Designing an antibody Fv against the ribonuclease VapC

The target is the bacterial ribonuclease VapC: MPLFDTDVLIDILRGKAGAKEAVLKYSGMENLISVITYGEILFGMREHEDEKTLMFLNAFKTVGVEKETAEIALDIKRRSKGHSLELYDCLIAAIAIKRNIPLITRNKKHYPDKRVRVITPEY

The starting Fv, with VH and VL each numbered sequentially from its first residue, is: VH: EVQLVESGGGLVQPGGSLRLSCAASGFTIDGDGMSWVRQAPGKGLEWVATIDDDDGSTYYLDSVKGRFTISRDSSKNTLYLQMNSLRAEDTAVYYCAPEKNGRLKYWGQGTLVTVSS VL: DIQMTQSPSSLSASVGDRVTITCKASQNINDFLAWYQQKPGKAPKTLIYLARFSETGVPSRFSGSGSGTDFTLTISSLQPEDFATYFCLQSFSYVMTFGQGTKVEIK

Modelled complex:
């Protein structure tokens, strides 16, 4: 039951060579995205892309951010001193830790906390 | 095609020094954590050192700390292992490998280091 | 450091046998465990990574399972080319450790 990050979904949507096969290799019975990823993709799509993009996103279950998620995100930031981590990346990491699921991303450097099980698709 | 070519091994006296090289092609050495692993004749695999892809931090097997230095040259796409104060126990085939998704994905054929009087 | 205890050290098996090899970590490593195959005079070859994912080109008879501290490599139907030495590796720590290896020999 993996959590997919924004970058790998954008690569699929843009038709980057090999991305779809390499990313979806890690699919499980249920494939998750955060509401943050959902929002980032929606804000980045052009109006004529709405139908295609929403059909793609409908293949994923969107999961939200709760108060506990934000508290875990703070702990991640404090444990990762020496890294300049953004709030949204810490929230995505917190979802992965709380649910004990891997995070599928090519932005490994954004997730230095080893409690986050990062898988980097190879394409 | 990914290739890793280790070189710089040879026969050396105890207390001597060698510098191992690992020339990489088919991927950028900076994009992955890079490790050295050794295998003494007839023995198992032993991790030696890693240089991290995030901030360039280095990590070493306790028995080689202070004697061995891992480094990389991005312009040559090459990983190095400087080995000083060599001991008989350092005799092994040395491999380099990139770390991806929790494994050492590609391996070269290794370079033999023999430390003997 | 994290210790990896691999069992058995050696085993004898026949072609077609189901073979299991285990690794036990001295502390929780989540799923940061990989399995390698090595034949004499050759570099190791990755079989399984992150406890359960097959490397490209690895036959489906090889599977991995486990999480936390206890991990298993299974060969469902041993083939002649599978007689080799097998190693586990933890990469949860930046200080990586291998198990001592399991030699699989023909009976």
């Amino acid at each position: 039951m993996p959590l997919f990050d924004t970058d790998v979904l954008i690569d699929i949507l843009r038709g980057k060579a090999g991305a779809k096969e390499a990313v979806l290799k890690y699919s499980g019975m249920e494939n998750l995205i955060s509401v943050i990823t959902y929002g980032e993709i929606l804000f980045g799509m052009r109006e004529h892309e709405d139908e295609k993009t929403l059909m793609f996103l409908n293949a994923f279950k969107t999961v939200g951010v709760e108060k506990e998620t934000a508290e875990i995100a703070l702990d991640i930031k404090r444990r990762s001193k020496g890294h300049s981590l953004e709030l949204y990346d810490c929230l995505i990491a917190a979802i992965a830790i709380k649910r004990n699921i891997p995070l599928i991303t090519r932005n490994k450097k954004h997730y230095p906390d080893k409690r986050v099980r990062v898988i980097t698709p190879e394409y | 095609e990914v290739q890793l070519v280790e070189s710089g091994g040879g026969l050396v006296q105890p207390g001597g020094s060698l510098r191992l090289s690992c020339a990489a092609s088919g991927f950028t050495i900076d994009g992955d954590g890079m490790s050295w692993v050794r295998q003494a004749p007839g023995k198992g695999l032993e991790w030696v050192a890693t240089i991290d892809d995030d901030d360039g931090s280095t990590y070493y097997l306790d028995s080689v700390k202070g004697r061995f230095t891992i480094s990389r040259d991005s312009s040559k796409n090459t990983l190095y292992l400087q080995m000083n104060s060599l001991r008989a126990e350092d005799t092994a085939v040395y491999y380099c490998a990139p770390e991806k998704n929790g494994r050492l994905k590609y391996w070269g054929q290794g370079t033999l280091v023999t430390v003997s009087s | 450091d994290i210790q990896m205890t691999q069992s058995p050290s050696s085993l004898s098996a026949s072609v077609g046998d189901r073979v299991t090899i285990t690794c036990k970590a001295s502390q929780n490593i989540n799923d940061f465990l990989a399995w390698y195959q090595q034949k004499p005079g050759k570099a190791p070859k990755t079989l399984i990574y992150l406890a359960r994912f097959s490397e490209t080109g690895v036959p489906s008879r090889f599977s991995g399972s486990g999480s936390g501290t206890d991990f298993t490599l299974t060969i469902s139907s041993l083939q002649p080319e599978d007689f080799a030495t097998y190693f586990c590796l933890q990469s949860f720590s930046y200080v990586m450790t291998f198990g001592q290896g399991t030699k699989v020999e023909i009976k």

Every structure and outcome here is a computer prediction of the interface, and none comes from a laboratory measurement.

The first mutant is VH D54->T, made on the starting design, which is the template until something beats it. D54 lies in CDR-H2 and only grazes the target's H83, K109 and P112. If we introduce this swap, does predicted binding go down? No, it holds about steady, and the template is unchanged. Threonine brushes the same residues, along with K108, without settling against any of them. The aspartate's negative charge seems to contribute little here, despite the nearby lysines.

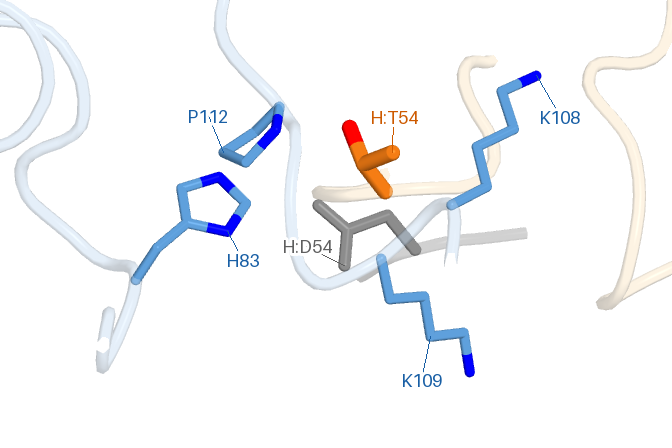
VH D54->T beside the target's H83, K108, K109 and P112, with the old side chain in gray, the new one in orange and target residues in blue. These views use one predicted model apiece and draw its polar contacts as dashes; the text goes by what most predictions agree on, which may be fewer bonds.

VH D54->I replaces the same loosely engaged aspartate with a hydrocarbon side chain. Could this raise the affinity for VapC? Yes, binding is predicted to improve, and this mutant becomes the template. Isoleucine packs against the target's P112. A proline ring offers a nonpolar surface, which isoleucine probably covers better than the smaller, polar aspartate or threonine can.

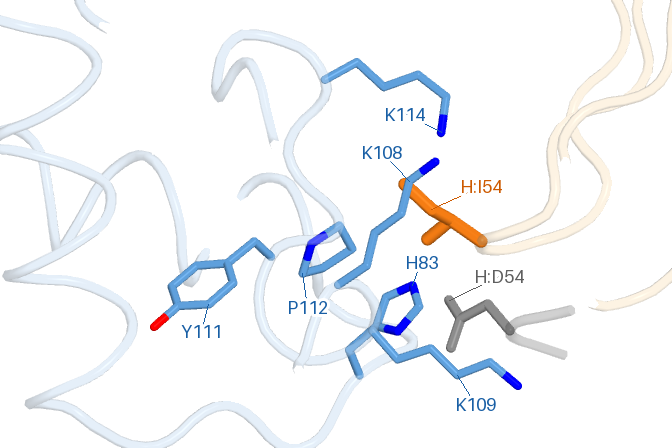
VH D54->I with the target's H83, K108, K109, Y111, P112 and K114.

In CDR-L3, VL Y94 rests against the target's K114. Is VL Y94->H predicted to be better than the template, worse, or the same? About the same, so the tyrosine stays. Histidine leans on K114 too, which suggests that either flat ring can lie along the lysine's carbon chain.

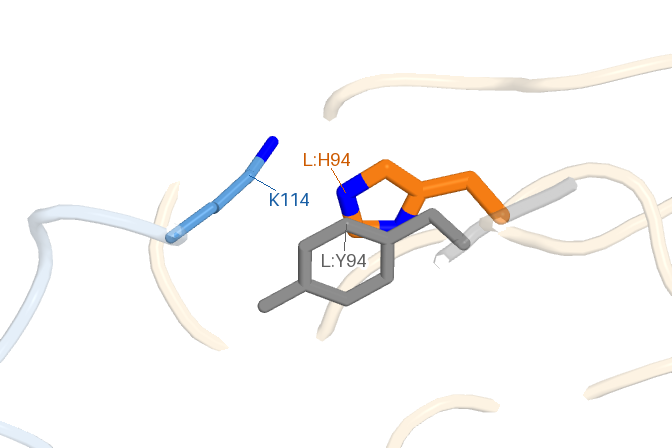
VL Y94->H next to the target's K114.

VH Y59->Q / VL F92->E removes aromatic rings from both chains. Y59, in CDR-H2, has only a glancing contact with the target's K114, while F92, in CDR-L3, packs against R117. Does modelled binding fall with these swaps? No, it stays roughly level, and neither is kept. Neither new residue holds a steady contact with the target. The rings appear dispensable in this template, and a glutamate placed near an arginine evidently does not guarantee a salt bridge.

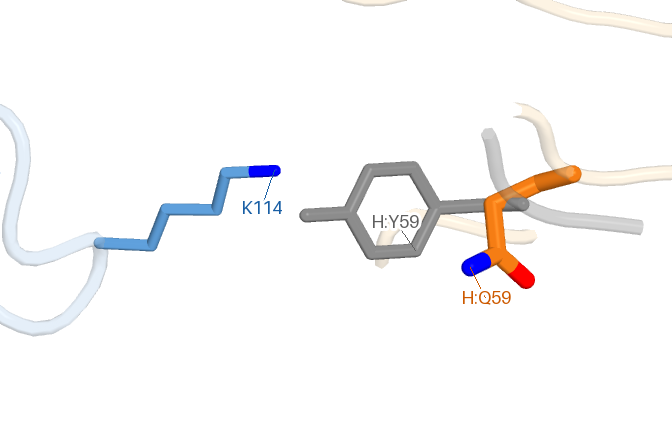
VH Y59->Q, one of this mutant's swaps, near the target's K114.

VH I54->V / VL Y94->R shortens the side chain that covers the target's P112 and puts a positive charge in place of the ring on K114. Might the pair strengthen binding? No, the prediction is about level, and the template stands. Valine still packs on P112 and also meets K108. Arginine packs on K114 but brings its charge close to the like charges of K114 and R117, while VL N30 gains a hydrogen bond to the target's N100. Both swaps may be harmless, or a gain may be hiding a loss.

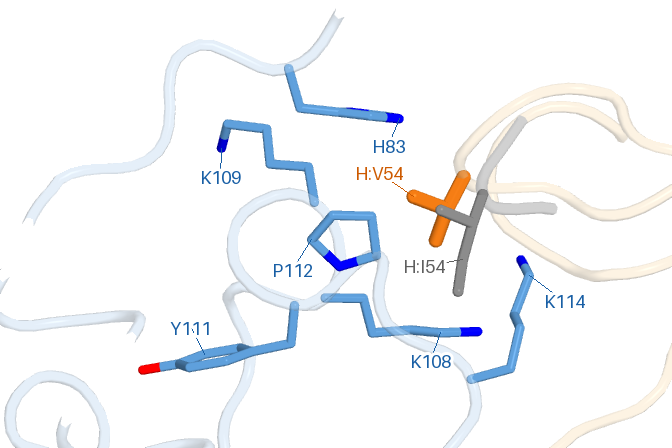
VH I54->V with the target's H83, K108, K109, Y111, P112 and K114.

VL N30, in CDR-L1, lies just within reach of the target's N100 and R117. How does VL N30->Y compare with the template: better, worse, or the same? Its predicted binding is much the same, so the asparagine remains. Tyrosine does pack against N100, but covering this polar loop residue apparently earns little. A new contact need not mean a better design.

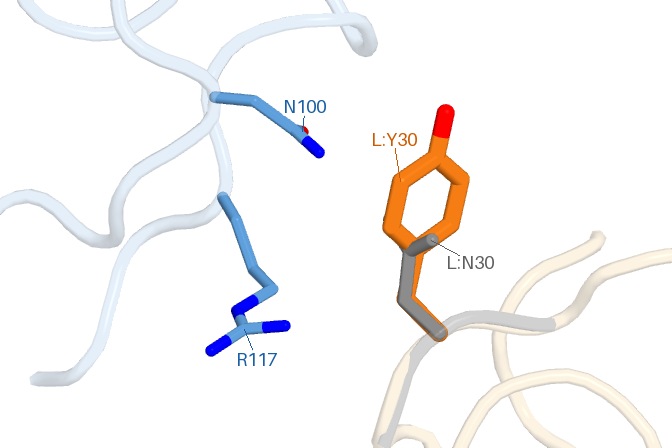
VL N30->Y near the target's N100 and R117, with the old binder laid onto the new pose.

VL L50, in CDR-L2, packs against both Y26 and I119 of the target. If we introduce VL L50->W, does predicted binding go down? Yes, it drops sharply, and the swap is discarded. The mutant cannot be placed on the target with confidence, so there are no reliable new contacts to read. A plausible explanation is that leucine already fills the space by Y26 and I119, leaving no room for a bulky, rigid indole.

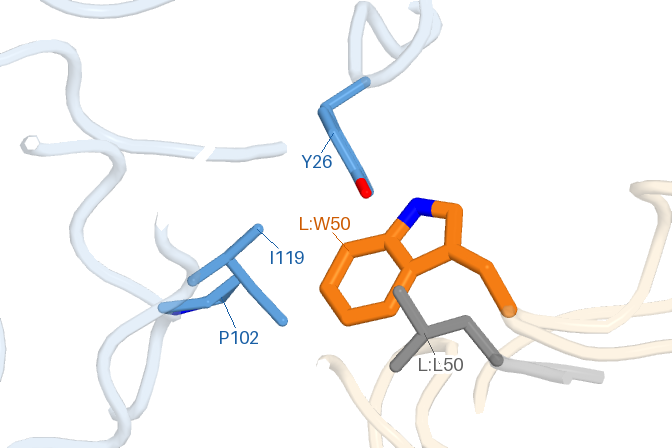
VL L50->W with the target's Y26, P102 and I119.

The next mutant is VH K100->H / VL F53->I. K100, in CDR-H3, hardly reaches the target's E122, and F53, in CDR-L2, lies against K25 and Y26. Could these swaps boost affinity? Yes, the model favors them, and both enter the template. Histidine packs against E122 and hydrogen-bonds to it, while isoleucine keeps the packing on K25 and Y26. Elsewhere, the backbones of VL S91 and F92 gain hydrogen bonds to the target's R117, and VL Y49 loses its bond to K25. The Fv may be seating itself a little differently, but this comparison cannot assign the gain to either swap.

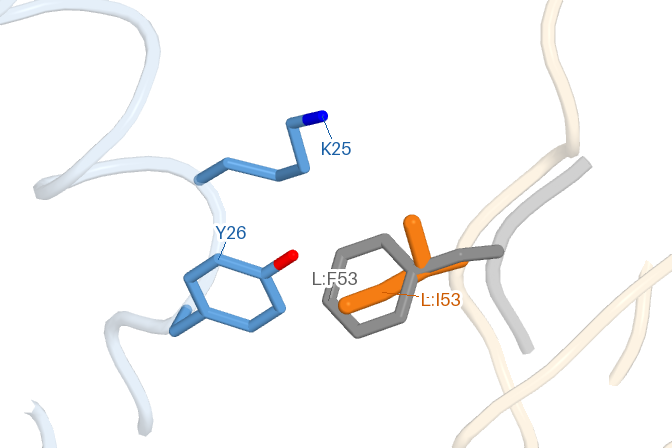
VL F53->I, one of this mutant's swaps, against the target's K25 and Y26.

VL R52, in CDR-L2, hydrogen-bonds to the backbone of the target's S27, and VL S91, in CDR-L3, bonds to R117 through its own backbone. Is VL R52->A / S91->K predicted to bind better, worse, or the same? Far worse, and the template is retained. No dependable arrangement of the complex emerges. Alanine cannot make the side-chain bond to S27, and lysine would bring bulk and positive charge close to R117. Either could be responsible, or both.

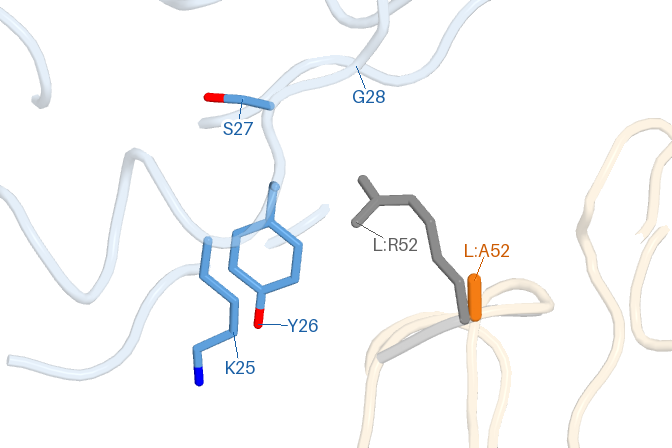
VL R52->A near the target's K25, Y26, S27 and G28, with the mutant laid onto the earlier design's pose.

VL Y49 is a framework residue just before CDR-L2, and in the current template it only skims the target's K25 and Y26. Does removing its side chain with VL Y49->G lower the computed binding? Yes, it drops, so the tyrosine is kept. Glycine makes no lasting contact with the target. The loss of so light a touch hardly explains the result. The ring may also support the neighboring loop, which a flexible glycine would do poorly.

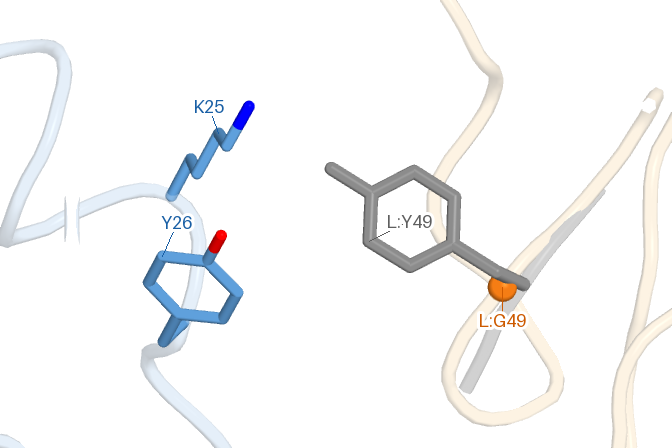
VL Y49->G beside the target's K25 and Y26.

In CDR-L1, VL F32 packs against the target's P102 and R117. Could VL F32->W tighten binding? Yes, it is predicted to, and this mutant is the new template. Tryptophan stays on R117 and now reaches I119 in place of P102. VL Y49 gains a hydrogen bond to the target's Y26, and VL N30 shifts its bond from the backbone of N100 to that residue's side chain. The broader ring probably helps by spanning the arginine and the hydrophobic isoleucine together. The same amino acid that does so poorly at VL 50 seems to have room here.

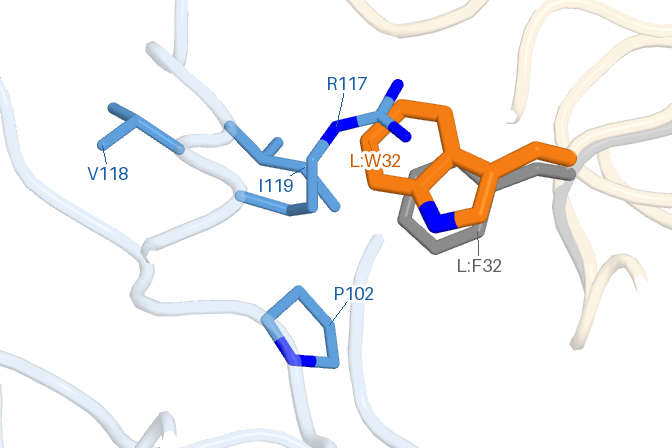
VL F32->W with the target's P102, R117, V118 and I119.

VH D55, in CDR-H2, forms a salt bridge with the target's K114. Does VH D55->G come out better, worse, or the same in predicted binding? Worse, and the aspartate stays. Glycine has no steady contact, and its neighbors let go as well: VH I54 stops packing on K114, and VH S57 and Y59 lose their hydrogen bonds to it. The aspartate likely holds the flexible lysine where the rest of the loop can reach it, though glycine may also loosen the loop itself.

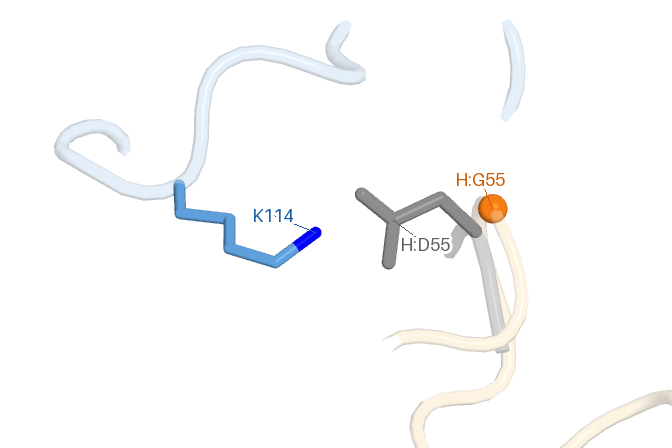
VH D55->G next to the target's K114.

By now VL Y49 both packs against the target's Y26 and hydrogen-bonds to it. If we take away its hydroxyl with VL Y49->F, does modelled binding go down? No, it holds about steady, and the template keeps tyrosine. Phenylalanine preserves the packing without the hydrogen bond. Taken with the glycine mutant, this suggests that the ring is what matters.

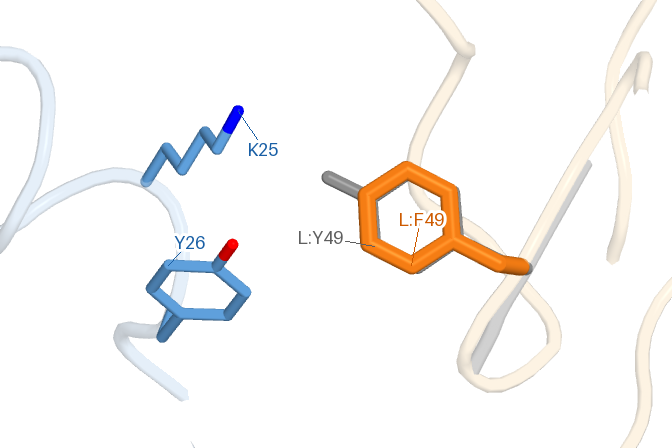
VL Y49->F beside the target's K25 and Y26.

VL R52->D reverses the charge of the residue that bonds to the backbone of the target's S27. Might that improve affinity? No, binding is expected to weaken, and the swap is dropped. Aspartate finds no stable partner, and VL W32 also loses its packing on the target's I119. Arginine is long and can donate a hydrogen bond to a backbone carbonyl, whereas aspartate is short and ordinarily only accepts such bonds. Losing this tether may let the light chain shift, and could be part of the trouble with the earlier mutant carrying alanine here.

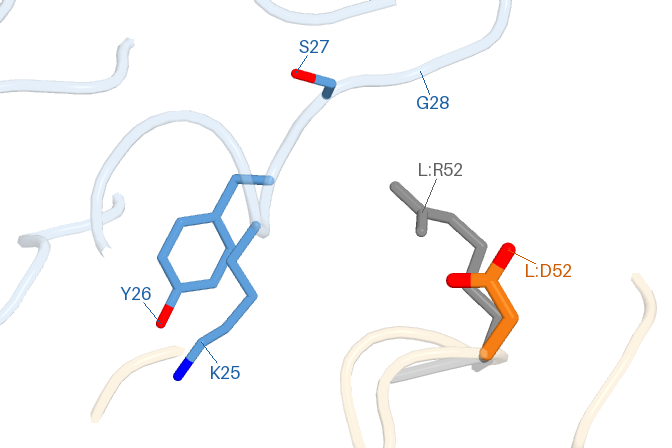
VL R52->D near the target's K25, Y26, S27 and G28.

VH I54->S / VL I53->F changes the isoleucine that packs on the target's P112 and K114, along with the one on K25 and Y26. Is the predicted result better than the template, worse, or the same? Worse, so both isoleucines remain. Serine hydrogen-bonds to K114 but no longer covers P112, while phenylalanine still packs on K25 and Y26. VH S57 and Y59 lose their bonds to K114, and VL R52 loses its bond to S27. New contacts from VH D53 to K108, VH H100 to T120 and VL Y49 to K25 apparently do not compensate. The result fits a preference for a nonpolar residue at VH 54, although the phenylalanine may share the blame.

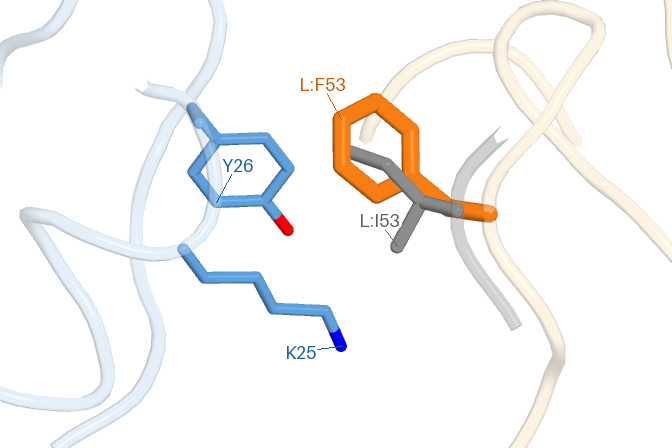
VL I53->F, one of this mutant's swaps, against the target's K25 and Y26.

VL F92 now holds the target's R117 through a backbone hydrogen bond. Does predicted binding decline with VL F92->Y? No, it is essentially level, and the template is unchanged. Tyrosine makes the same bond. A main-chain contact can survive a change of side chain, and the added hydroxyl seems to find no use.

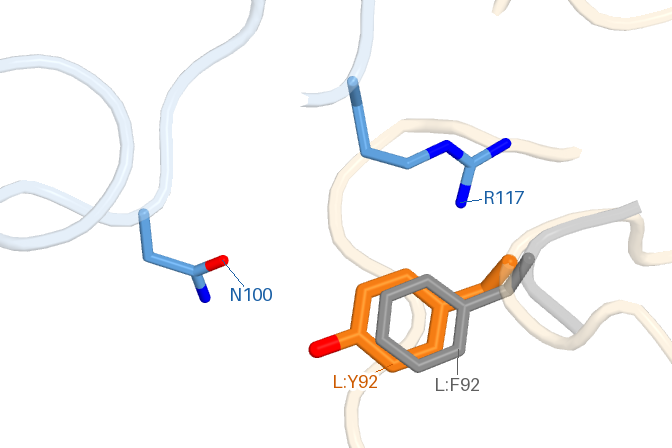
VL F92->Y near the target's N100 and R117.

VH H100 hydrogen-bonds to the backbone of the target's T120, and it also bonds to and packs against E122. Could VH H100->T boost affinity? No, computed binding stays about the same, and histidine is retained. Threonine makes only a faint contact with E122, so the histidine's interactions seem worth less than they look. This hints that VL F53->I mattered more in the mutant that introduced both, though that swap is never tested alone.

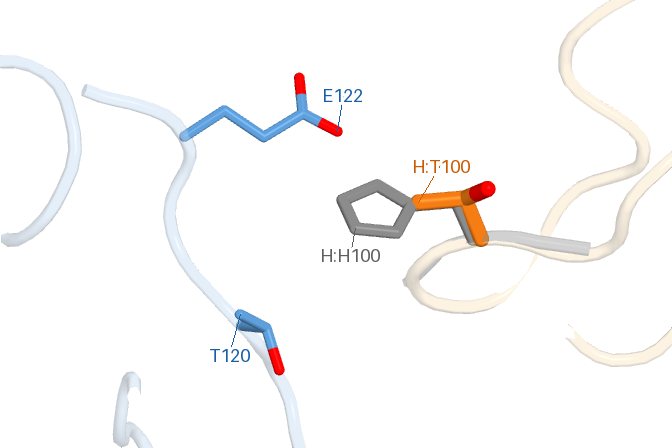
VH H100->T with the target's T120 and E122.

The best design overall carries VH D54->I / K100->H and VL F32->W / F53->I. It is predicted to bind far better than the starting Fv, with a confidently modelled interface.

Its sequence is: VH: EVQLVESGGGLVQPGGSLRLSCAASGFTIDGDGMSWVRQAPGKGLEWVATIDDIDGSTYYLDSVKGRFTISRDSSKNTLYLQMNSLRAEDTAVYYCAPEHNGRLKYWGQGTLVTVSS VL: DIQMTQSPSSLSASVGDRVTITCKASQNINDWLAWYQQKPGKAPKTLIYLARISETGVPSRFSGSGSGTDFTLTISSLQPEDFATYFCLQSFSYVMTFGQGTKVEIK

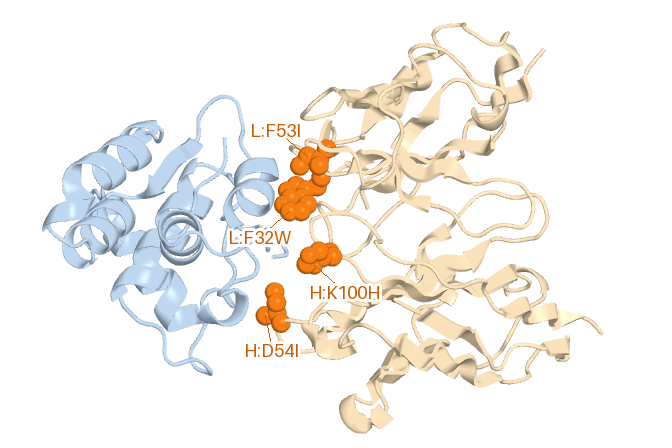
The whole final complex, with the target in pale blue, the binder in pale orange and the side chains that differ from the start as orange spheres.

For this face of VapC, the predictions favor well-fitted nonpolar side chains on the target's P112, I119 and Y26. VH 54 does well with isoleucine, and valine appears tolerable. VL 32 prefers tryptophan to phenylalanine across R117 and I119. Around Y26, the favored set is an aromatic ring at VL 49, leucine at VL 50 and, less certainly, isoleucine at VL 53.

The polar contacts with the clearest predicted value are the aspartate at VH 55, which joins VH D52, S57 and Y59 around the target's K114, and the arginine at VL 52, which reaches the backbone of S27. The final model also pairs VH D53 with K108 and VH K105 with E122, and sets VH N101 against Y26, I119 and T120, but the worth of these is untested. VH 100 and VL 30, 92 and 94 accept the alternatives tried with little change.

The predictions argue against tryptophan at VL 50, glycine at VL 49 or VH 55, and an acid at VL 52. Serine at VH 54 and lysine at VL 91 also deserve caution, though each is seen only alongside another swap.